# Mutating a nanobody against a LytTR family DNA-binding protein

The target was the LytTR family transcriptional regulator DNA-binding domain-containing protein from *Aquirufa antheringensis*.

Target sequence: MFVKDGFLFNRMSLRIKINDILWIKGLGNYSILILKNGRTYTSSRTLKVFELLLKEHGFIRPSKFSLVNLAYVIMPSKTPVSILQLKPTLEKIPVSRRRHAEIANLLLQYNS

Starting nanobody, numbered sequentially along the chain: QVQLQESGGGLVQAGGSLRLSCAVSGSGFTILKVDWYRQAPGKQRELVASLLKDGDTFYADSVKGRFTITRDNAKNTVYLQMNSLKPEDTAVYYCHAFVYLLSSRGGFRFYWGQGTQVTVSS

Predicted complex (target, then binder):
Amino acid sequence: MFVKDGFLFNRMSLRIKINDILWIKGLGNYSILILKNGRTYTSSRTLKVFELLLKEHGFIRPSKFSLVNLAYVIMPSKTPVSILQLKPTLEKIPVSRRRHAEIANLLLQYNS
Amino acid sequence: QVQLQESGGGLVQAGGSLRLSCAVSGSGFTILKVDWYRQAPGKQRELVASLLKDGDTFYADSVKGRFTITRDNAKNTVYLQMNSLKPEDTAVYYCHAFVYLLSSRGGFRFYWGQGTQVTVSS
């Protein structure tokens, strides 16, 4: 169940805060939440369901297999952006070819 | 809009300290994270420290125990306290912010400061 700052699991005995989620891995009909402390939790929700639930919380979808929290992305130094690296684990998440331009545009900023 | 201005860089002898400031100005946004990156000549830019909205921090291994990132909410300013400086810390230091724009078409944005030079002499 989705609540203001997170998800409730095991009939509300486990709360996972959105800010603790590093990325979410899609595996067929279910998803694995990977937390910044290295712990994982399996959910019967699909990655698409999580993408919709987290739409306003700064997550992006670099491929059909992953949903990544932008707060943990280390800014890449080069283009094209084909890999996202996440802190603190330094996990490397592939970006599908069709997503290269969109992800690169998202990570580009105007400096004033 | 959002503007970032770094200050506090300079020349310091090894073992010394500096405090960098990143003043965040503008309106109509929420700051989700402020990072410090650095880039030495001939090297790729690297993450030094992060401070998330909820107060969580991250430090690169090369600076743990020597650098501290903090925030003054009243001044909307993020600091990097750099102690026990080494010649290897010589670089341009950049402030970087991840924000959410509160406008009707709100969205996530990244902003870079212009950078401040830190030079540590032996």

All structures and outcomes here came from computation, and no affinity was measured.

## Mutant 1

The first mutant combined p.Phe110Arg and p.Tyr111Gly in CDR3. The binder's Phe110 had rested against target Leu70, Met75 and Leu107, while Tyr111 only grazed target Asn111. On the matter of these mutations, predicted binding suffered badly. No reliable pose emerged. A charge on that hydrophobic patch was probably costly, although glycine may also have loosened the loop.

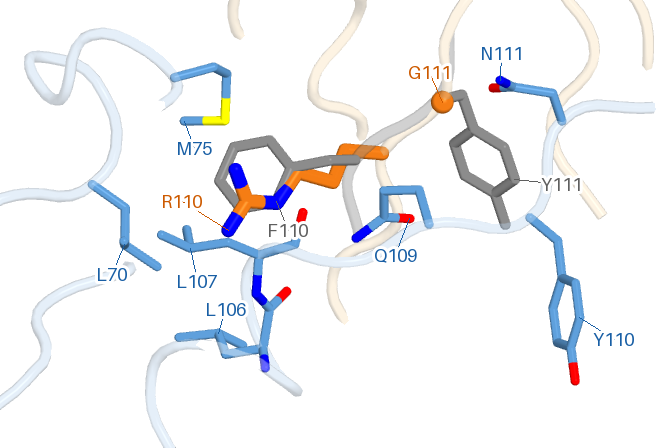
p.Phe110Arg and p.Tyr111Gly laid onto the earlier pose near target Leu70, Met75, Leu107 and Asn111, with old side chains gray, new ones orange and target residues blue. Only one of the repeated predictions is pictured each time, with dashes for its possible hydrogen bonds; some don't hold up in repeat predictions, and the text doesn't count them.

## Mutant 2

Next came p.Phe108His and p.Arg109Gln. The binder's Phe108 had lain across the target's Glu56–His57–Gly58 loop, and Arg109 had brushed target Gln109. Following these mutations, the target was predicted to be bound far worse than by the running best. His108 hydrogen-bonded to the target's Gly58 backbone, and the new glutamine to target Gln109. However, the pose shifted, breaking the binder's Asp35 salt bridge to target Lys87 and its Tyr37 contacts with target Met75. The new bonds apparently could not compensate.

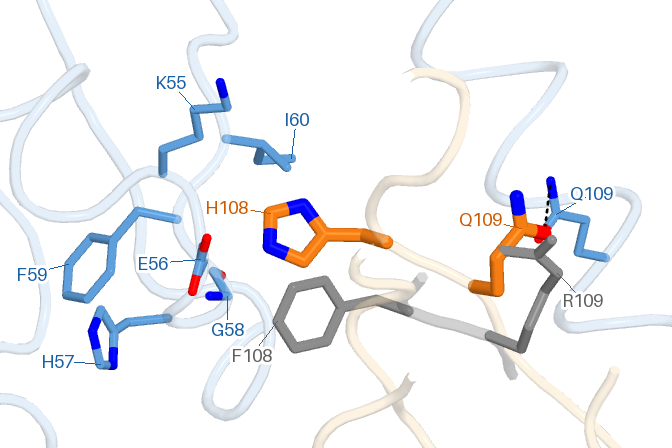
p.Phe108His and p.Arg109Gln beside target Glu56, His57, Gly58 and Gln109.

## Mutant 3

Here p.Asp56Glu, p.Phe58Tyr and p.His96Trp enlarged a set of contact residues. In CDR2, Asp56 had formed a salt bridge with target Lys36, and Phe58 had leaned on target Lys87 and Pro88. In CDR3, His96 had touched target Met75. The combination gave a much worse predicted binder, without a credible pose. Crowding was plausible, but no single mutation could be blamed.

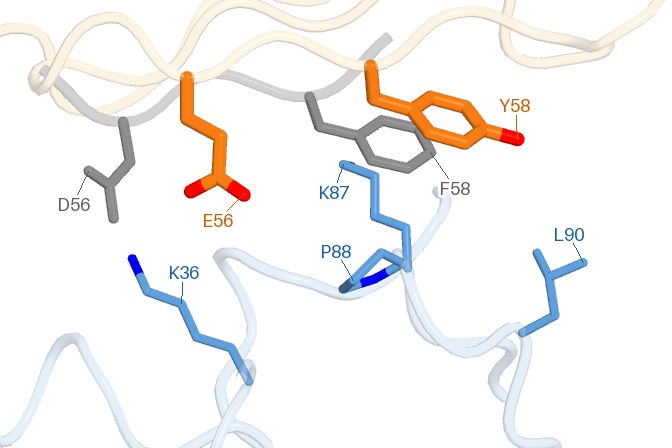
p.Phe58Tyr and p.Asp56Glu near target Lys36, Lys87, Pro88 and Leu90.

## Mutant 4

With p.Leu52Lys and p.Phe108Gln, polar side chains replaced the CDR2 leucine against target Tyr72 and the phenylalanine over target Glu56 to Gly58. Modelled binding suffered severely, and the nanobody found no convincing placement. Lost hydrophobic contact was a likely cause, perhaps aggravated by putting a lysine near target Lys36 and Lys87.

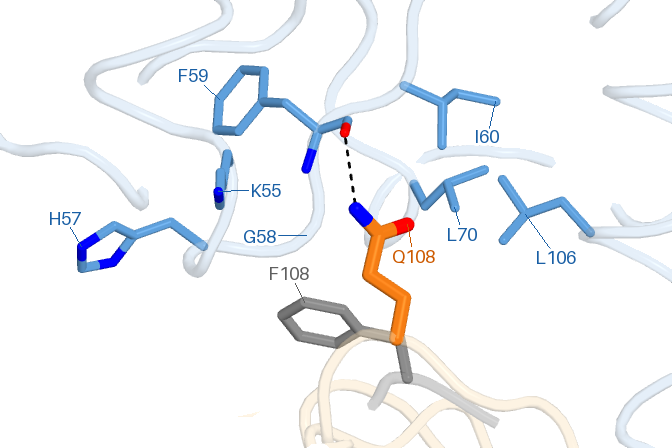
p.Phe108Gln among target Lys55, His57, Gly58, Leu70 and Leu106.

## Mutant 5

The mutations p.Lys53Ser in CDR2 and p.Arg105Pro in CDR3 replaced basic residues that had no lasting target contact. Following them, the target was predicted to be bound better than by the running best, and both were carried forward. Neither new residue touched the target steadily, but the binder's Phe110 now also reached target Leu106. The effect was presumably indirect: proline may have stiffened CDR3, or less positive charge may have suited this lysine-rich surface.

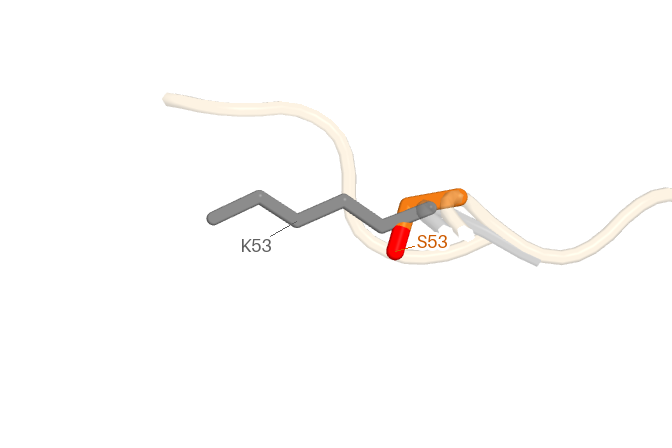
p.Lys53Ser, with no target residue close enough to be drawn.

## Mutant 6

This mutant paired p.Phe58Trp with p.Phe98Leu. The binder's Phe58 had contacted target Lys87 and Pro88, and its CDR3 Phe98 had covered target Leu70 and Ala71. The result was a worse predicted binder. Trp58 kept the old partners, but Leu98 no longer reached Ala71. Despite fresh contacts elsewhere, the binder's Asp35 lost its salt bridge to target Lys87, possibly because the larger ring disturbed that lysine.

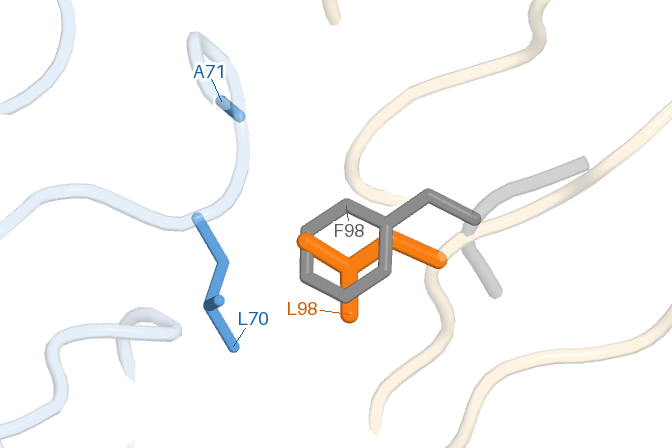
p.Phe98Leu against target Leu70 and Ala71.

## Mutant 7

The next set was p.Ser50Ala, p.Gly106Asp and p.Phe110Ile. The binder's Ser50 had hydrogen-bonded to target Lys87, its Gly106 backbone had bonded to target Glu56, and Phe110 had occupied the patch around target Met75. On the matter of this set, computed binding suffered heavily. There was no dependable pose, and each mutation was suspect: a lost hydroxyl, an acid beside an acid, and a smaller side chain on the hydrophobic patch.

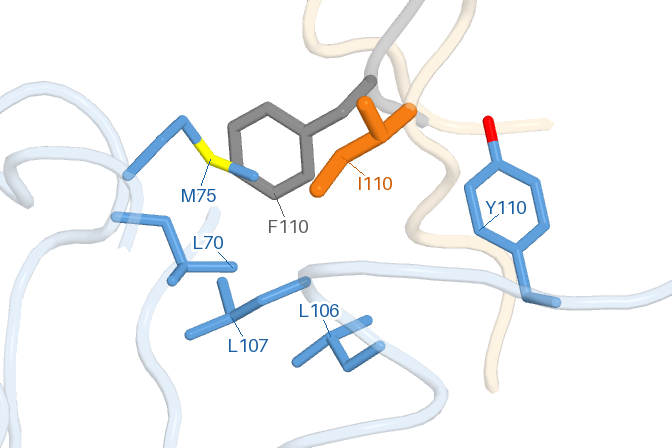
p.Phe110Ile with target Leu70, Met75, Leu106, Leu107 and Tyr110.

## Mutant 8

In CDR2, p.Leu52Val, p.Asp54Gly and p.Asp56Ser shortened neighboring side chains. Leu52 had touched target Tyr72, and both aspartates had formed salt bridges with target Lys36, although Asp54 also sat near the like-charged target Asp20. Following these changes, the target was expected to be bound much worse than by the running best. The complex could not be placed with confidence. Removing both acids while trimming the Tyr72 contact may have left CDR2 too little to hold.

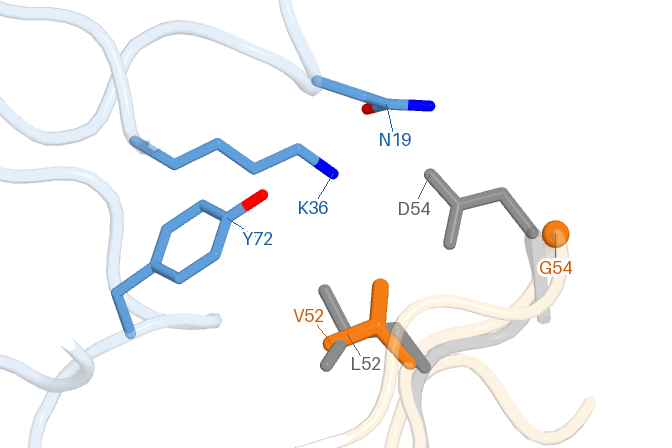
p.Leu52Val and p.Asp54Gly laid onto the earlier pose near target Asn19, Lys36 and Tyr72.

## Mutant 9

Here p.Phe98Leu came with p.Tyr111Asp, altering the binder's ring over target Leu70 and Ala71 and its light contact with target Asn111. The pair made a worse predicted binder. Leu98 touched only Leu70, and Asp111 found no steady partner. CDR1 and CDR2 picked up target Val3, but the binder's Asp54 salt bridge to target Lys36 and Leu47 contact with target Ile74 disappeared, suggesting a subtly poorer seating.

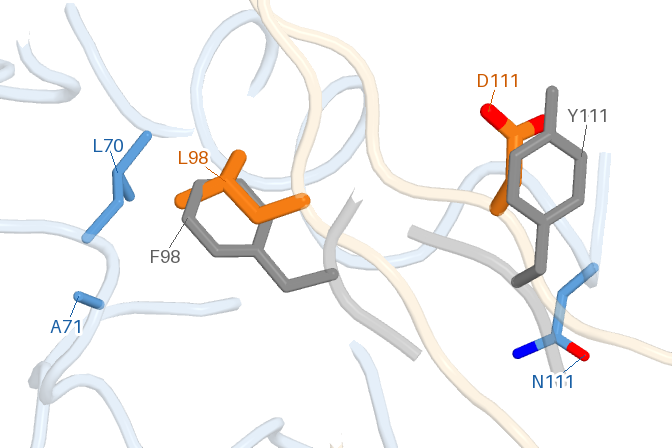
p.Phe98Leu and p.Tyr111Asp near target Leu70, Ala71 and Asn111.

## Mutant 10

The mutation p.Phe58Ala removed the binder's ring beside target Lys87 and Pro88, while p.Phe110Tyr added a hydroxyl to the ring on target Leu70, Met75, Leu106 and Leu107. Predicted binding suffered greatly, with no trustworthy pose. Either the gap left by alanine or a polar group in hydrophobic surroundings could have been responsible.

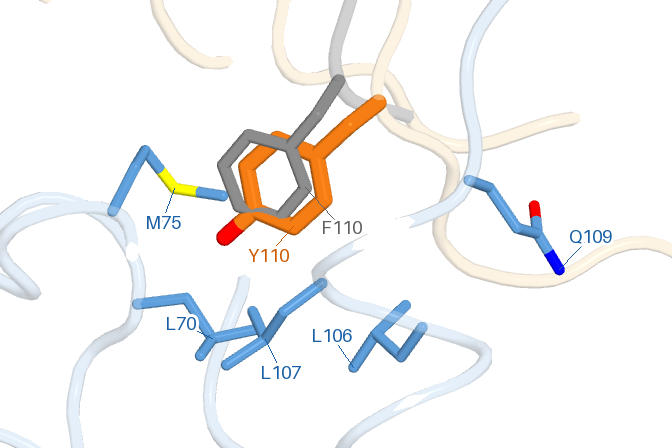
p.Phe110Tyr facing target Leu70, Met75, Leu106 and Leu107.

## Mutant 11

This mutant carried p.Asp56Arg, p.Phe58Tyr and p.Tyr111Phe. The original binder residues had, respectively, paired with target Lys36, lain against target Lys87 and Pro88, and skimmed target Asn111. Following these mutations, the target was predicted to be bound far worse than by the running best. No reliable pose formed. Repulsion between arginine and Lys36 was the obvious suspect, though p.Phe58Tyr had also featured in mutant 3.

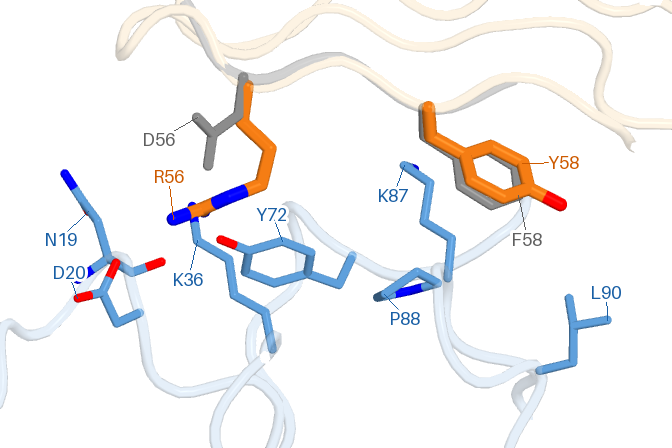
p.Asp56Arg and p.Phe58Tyr laid onto the earlier pose near target Lys36, Tyr72, Lys87 and Pro88.

## Mutant 12

Both p.Tyr100Lys and p.Gly106Asn lay in CDR3 near target Glu56, which Tyr100 had grazed and the Gly106 backbone had hydrogen-bonded. They gave a better predicted binder and joined the running best. Lys100 only brushed Glu56, Asn106 brushed target Lys55, and the binder's Pro105 settled against Glu56. Charge attraction or a better loop shape may have helped, but such light contacts explained little.

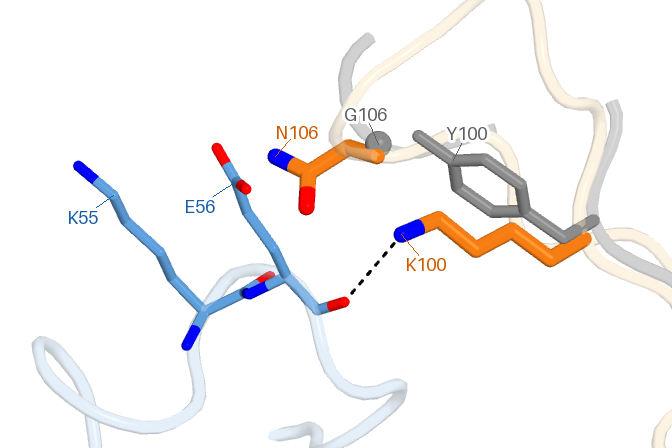
p.Tyr100Lys and p.Gly106Asn beside target Lys55 and Glu56.

## Mutant 13

Next were p.Lys33Val, p.Leu52Phe and p.Asp56Ser. In CDR1, Lys33 had touched target Ala71 while sitting near the positive target Lys87. In CDR2, Leu52 had met target Tyr72, and Asp56 had paired with target Lys36. On the matter of these mutations, predicted binding improved, and all were kept.

Val33 retained Ala71 without the charge conflict, Phe52 spanned target Tyr72 and Lys87, and Ser56 hydrogen-bonded to Lys36. The binder's Phe110 also gained target Tyr110. Less repulsion and fuller packing probably helped, though the contributions were not separated. Unlike in mutant 8, the serine came with the binder's Asp54 intact.

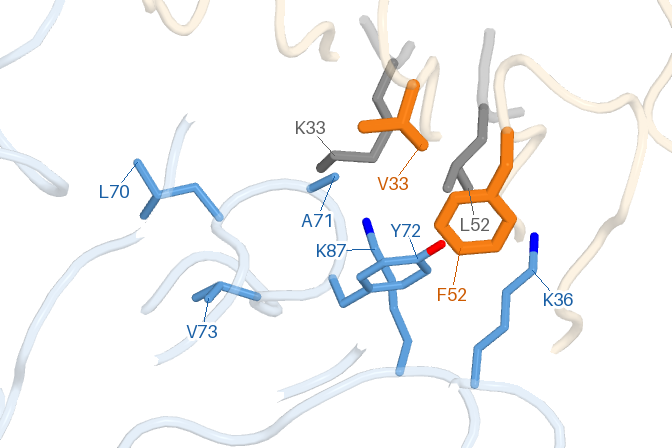
p.Lys33Val and p.Leu52Phe near target Ala71, Tyr72 and Lys87.

## Mutant 14

The mutations p.Ser53Asp and p.Phe98Tyr changed a binder residue at the fringe of target Asn19 and the ring over target Leu70 and Ala71. Following them, the target was predicted to be bound about as well as by the running best, which stayed in place. Asp53 made no steady contact, and Tyr98 kept both partners, so the hydroxyl seemed to have room. CDR3 traded contacts with target Tyr110 for target Asn111.

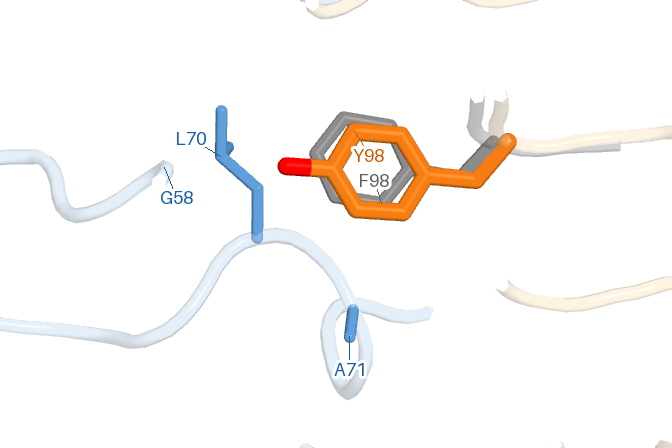
p.Phe98Tyr near target Gly58, Leu70 and Ala71.

## Mutant 15

Here p.Thr30Arg, at a CDR1 position without a stable target contact, accompanied p.Phe98Leu over target Leu70 and Ala71. The pair brought essentially no change in predicted binding and was not kept. Arg30 found no regular partner, while Leu98 this time reached both Leu70 and Ala71. The losses in mutants 6 and 9 may therefore have reflected the accompanying mutations or the earlier background.

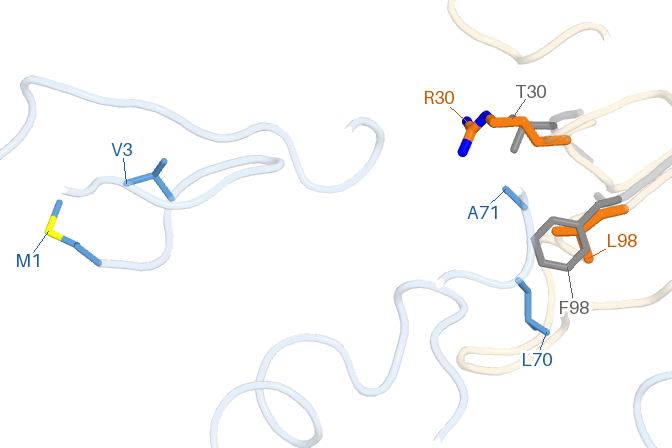
p.Phe98Leu and p.Thr30Arg with target Met1, Val3, Leu70 and Ala71.

## Mutant 16

This mutant combined p.Ser50Asn, p.Arg109Ser and p.Phe110Leu. The binder's Ser50 had hydrogen-bonded to target Lys87, Arg109 had lain against target Tyr110, and Phe110 had touched target Leu70, Met75, Leu107 and Tyr110. On the matter of this combination, modelled binding suffered sharply. Asn50 touched Lys87 without the hydrogen bond, neither Ser109 nor Leu110 held target Tyr110, and the binder's Ser56 lost its bond to target Lys36. Several parts of the interface seemed to weaken together.

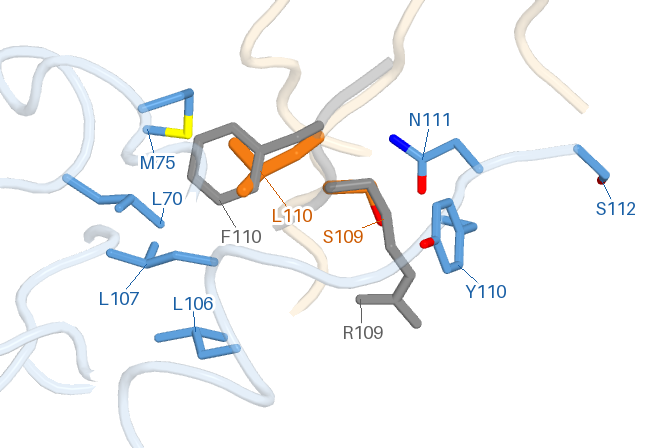
p.Phe110Leu and p.Arg109Ser near target Leu70, Met75, Leu107 and Tyr110.

## Mutant 17

The set p.Asp54Asn, p.Asn106Val and p.Phe108Val altered the binder's salt bridge to target Lys36, its glancing contact with target Lys55 and Glu56, and its ring over target Glu56 to Gly58. Following these mutations, the target was expected to be bound worse than by the running best. Asn54 kept a hydrogen bond to Lys36, but the binder's Val106, Val108 and Pro105 all lost Glu56. Thinner coverage of that loop and the missing charge pair probably outweighed any relief near target Asp20.

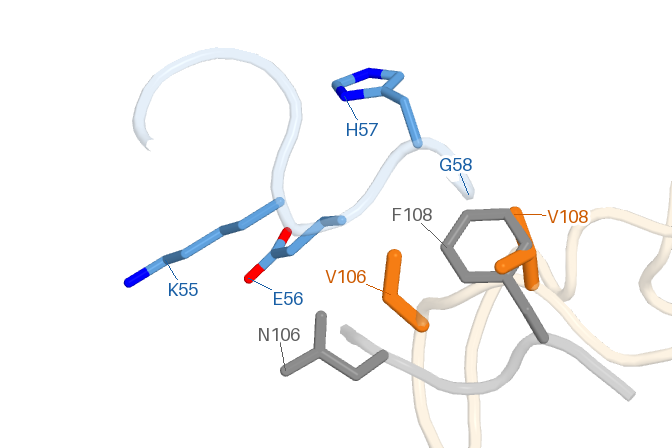
p.Phe108Val and p.Asn106Val along target Lys55, Glu56, His57 and Gly58.

## Mutant 18

The mutations p.Phe52Trp, p.Ser53Ile and p.Phe98Gln replaced binder residues that had touched target Tyr72 and Lys87, grazed target Asn19, and covered target Leu70 and Ala71, respectively. They left predicted binding about the same, and the running best stood. Trp52 and Gln98 kept the old contacts and each hydrogen-bonded to the target's Ala71 backbone, while Ile53 stayed peripheral. The new bonds may only have repaid the cost of burying polar groups.

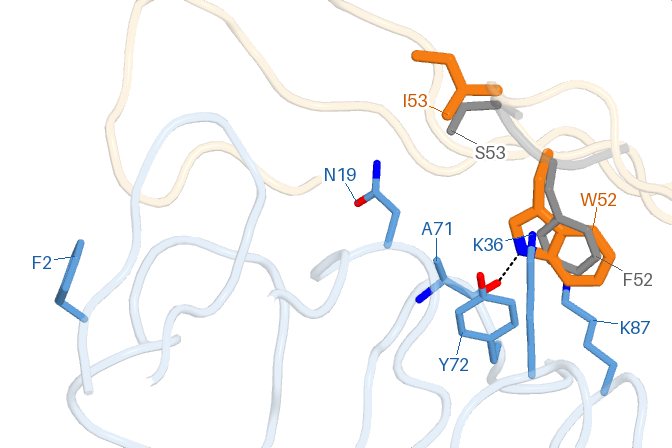
p.Phe52Trp and p.Ser53Ile near target Asn19, Lys36, Ala71, Tyr72 and Lys87.

## What the target wanted from a binder

The best design was mutant 13, carrying p.Lys33Val, p.Leu52Phe, p.Lys53Ser, p.Asp56Ser, p.Tyr100Lys, p.Arg105Pro and p.Gly106Asn. Its interface was modelled with confidence, and it was predicted to bind far better than the start.

Final sequence: QVQLQESGGGLVQAGGSLRLSCAVSGSGFTILVVDWYRQAPGKQRELVASLFSDGSTFYADSVKGRFTITRDNAKNTVYLQMNSLKPEDTAVYYCHAFVKLLSSPNGFRFYWGQGTQVTVSS

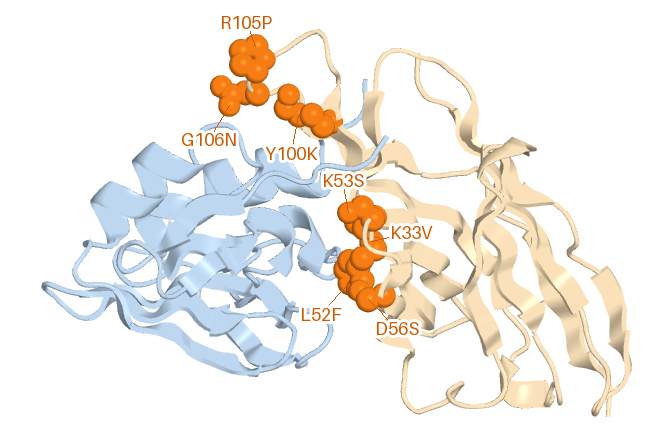
The whole final complex, with the target pale blue, the binder pale orange and side chains that differ from the start as orange spheres.

The predictions favored keeping the binder's Phe110 on target Leu70, Met75, Leu107 and Tyr110, Phe108 over the target's Glu56–Gly58 loop, and Phe58 beside target Lys87, Pro88 and Leu90. Every mutant that replaced one of these rings fared worse, although always with other mutations present. The binder's framework Tyr37, Arg45, Leu47 and Trp112, never varied, held the target's Ile74–Ser77 stretch.

Around target Lys87, the models favored the binder's Asp35 as counter-charge, Ser50 as a small hydrogen-bonding partner, a neutral valine at 33, and an aromatic ring at 52 that also met target Tyr72. Target Lys36 was well served by the binder's Asp54, with serine sufficient at 56. Binder position 98 accepted tyrosine, leucine or glutamine in the final background, and position 53 was similarly permissive. Pro105, Lys100 and Asn106 belonged to the favored CDR3, for less certain reasons.

The predictions argued against positive charge facing target Lys36 or Lys87, against stripping both acids from CDR2, and against trading the well-seated rings at binder positions 58, 108 and 110 for smaller or more polar side chains.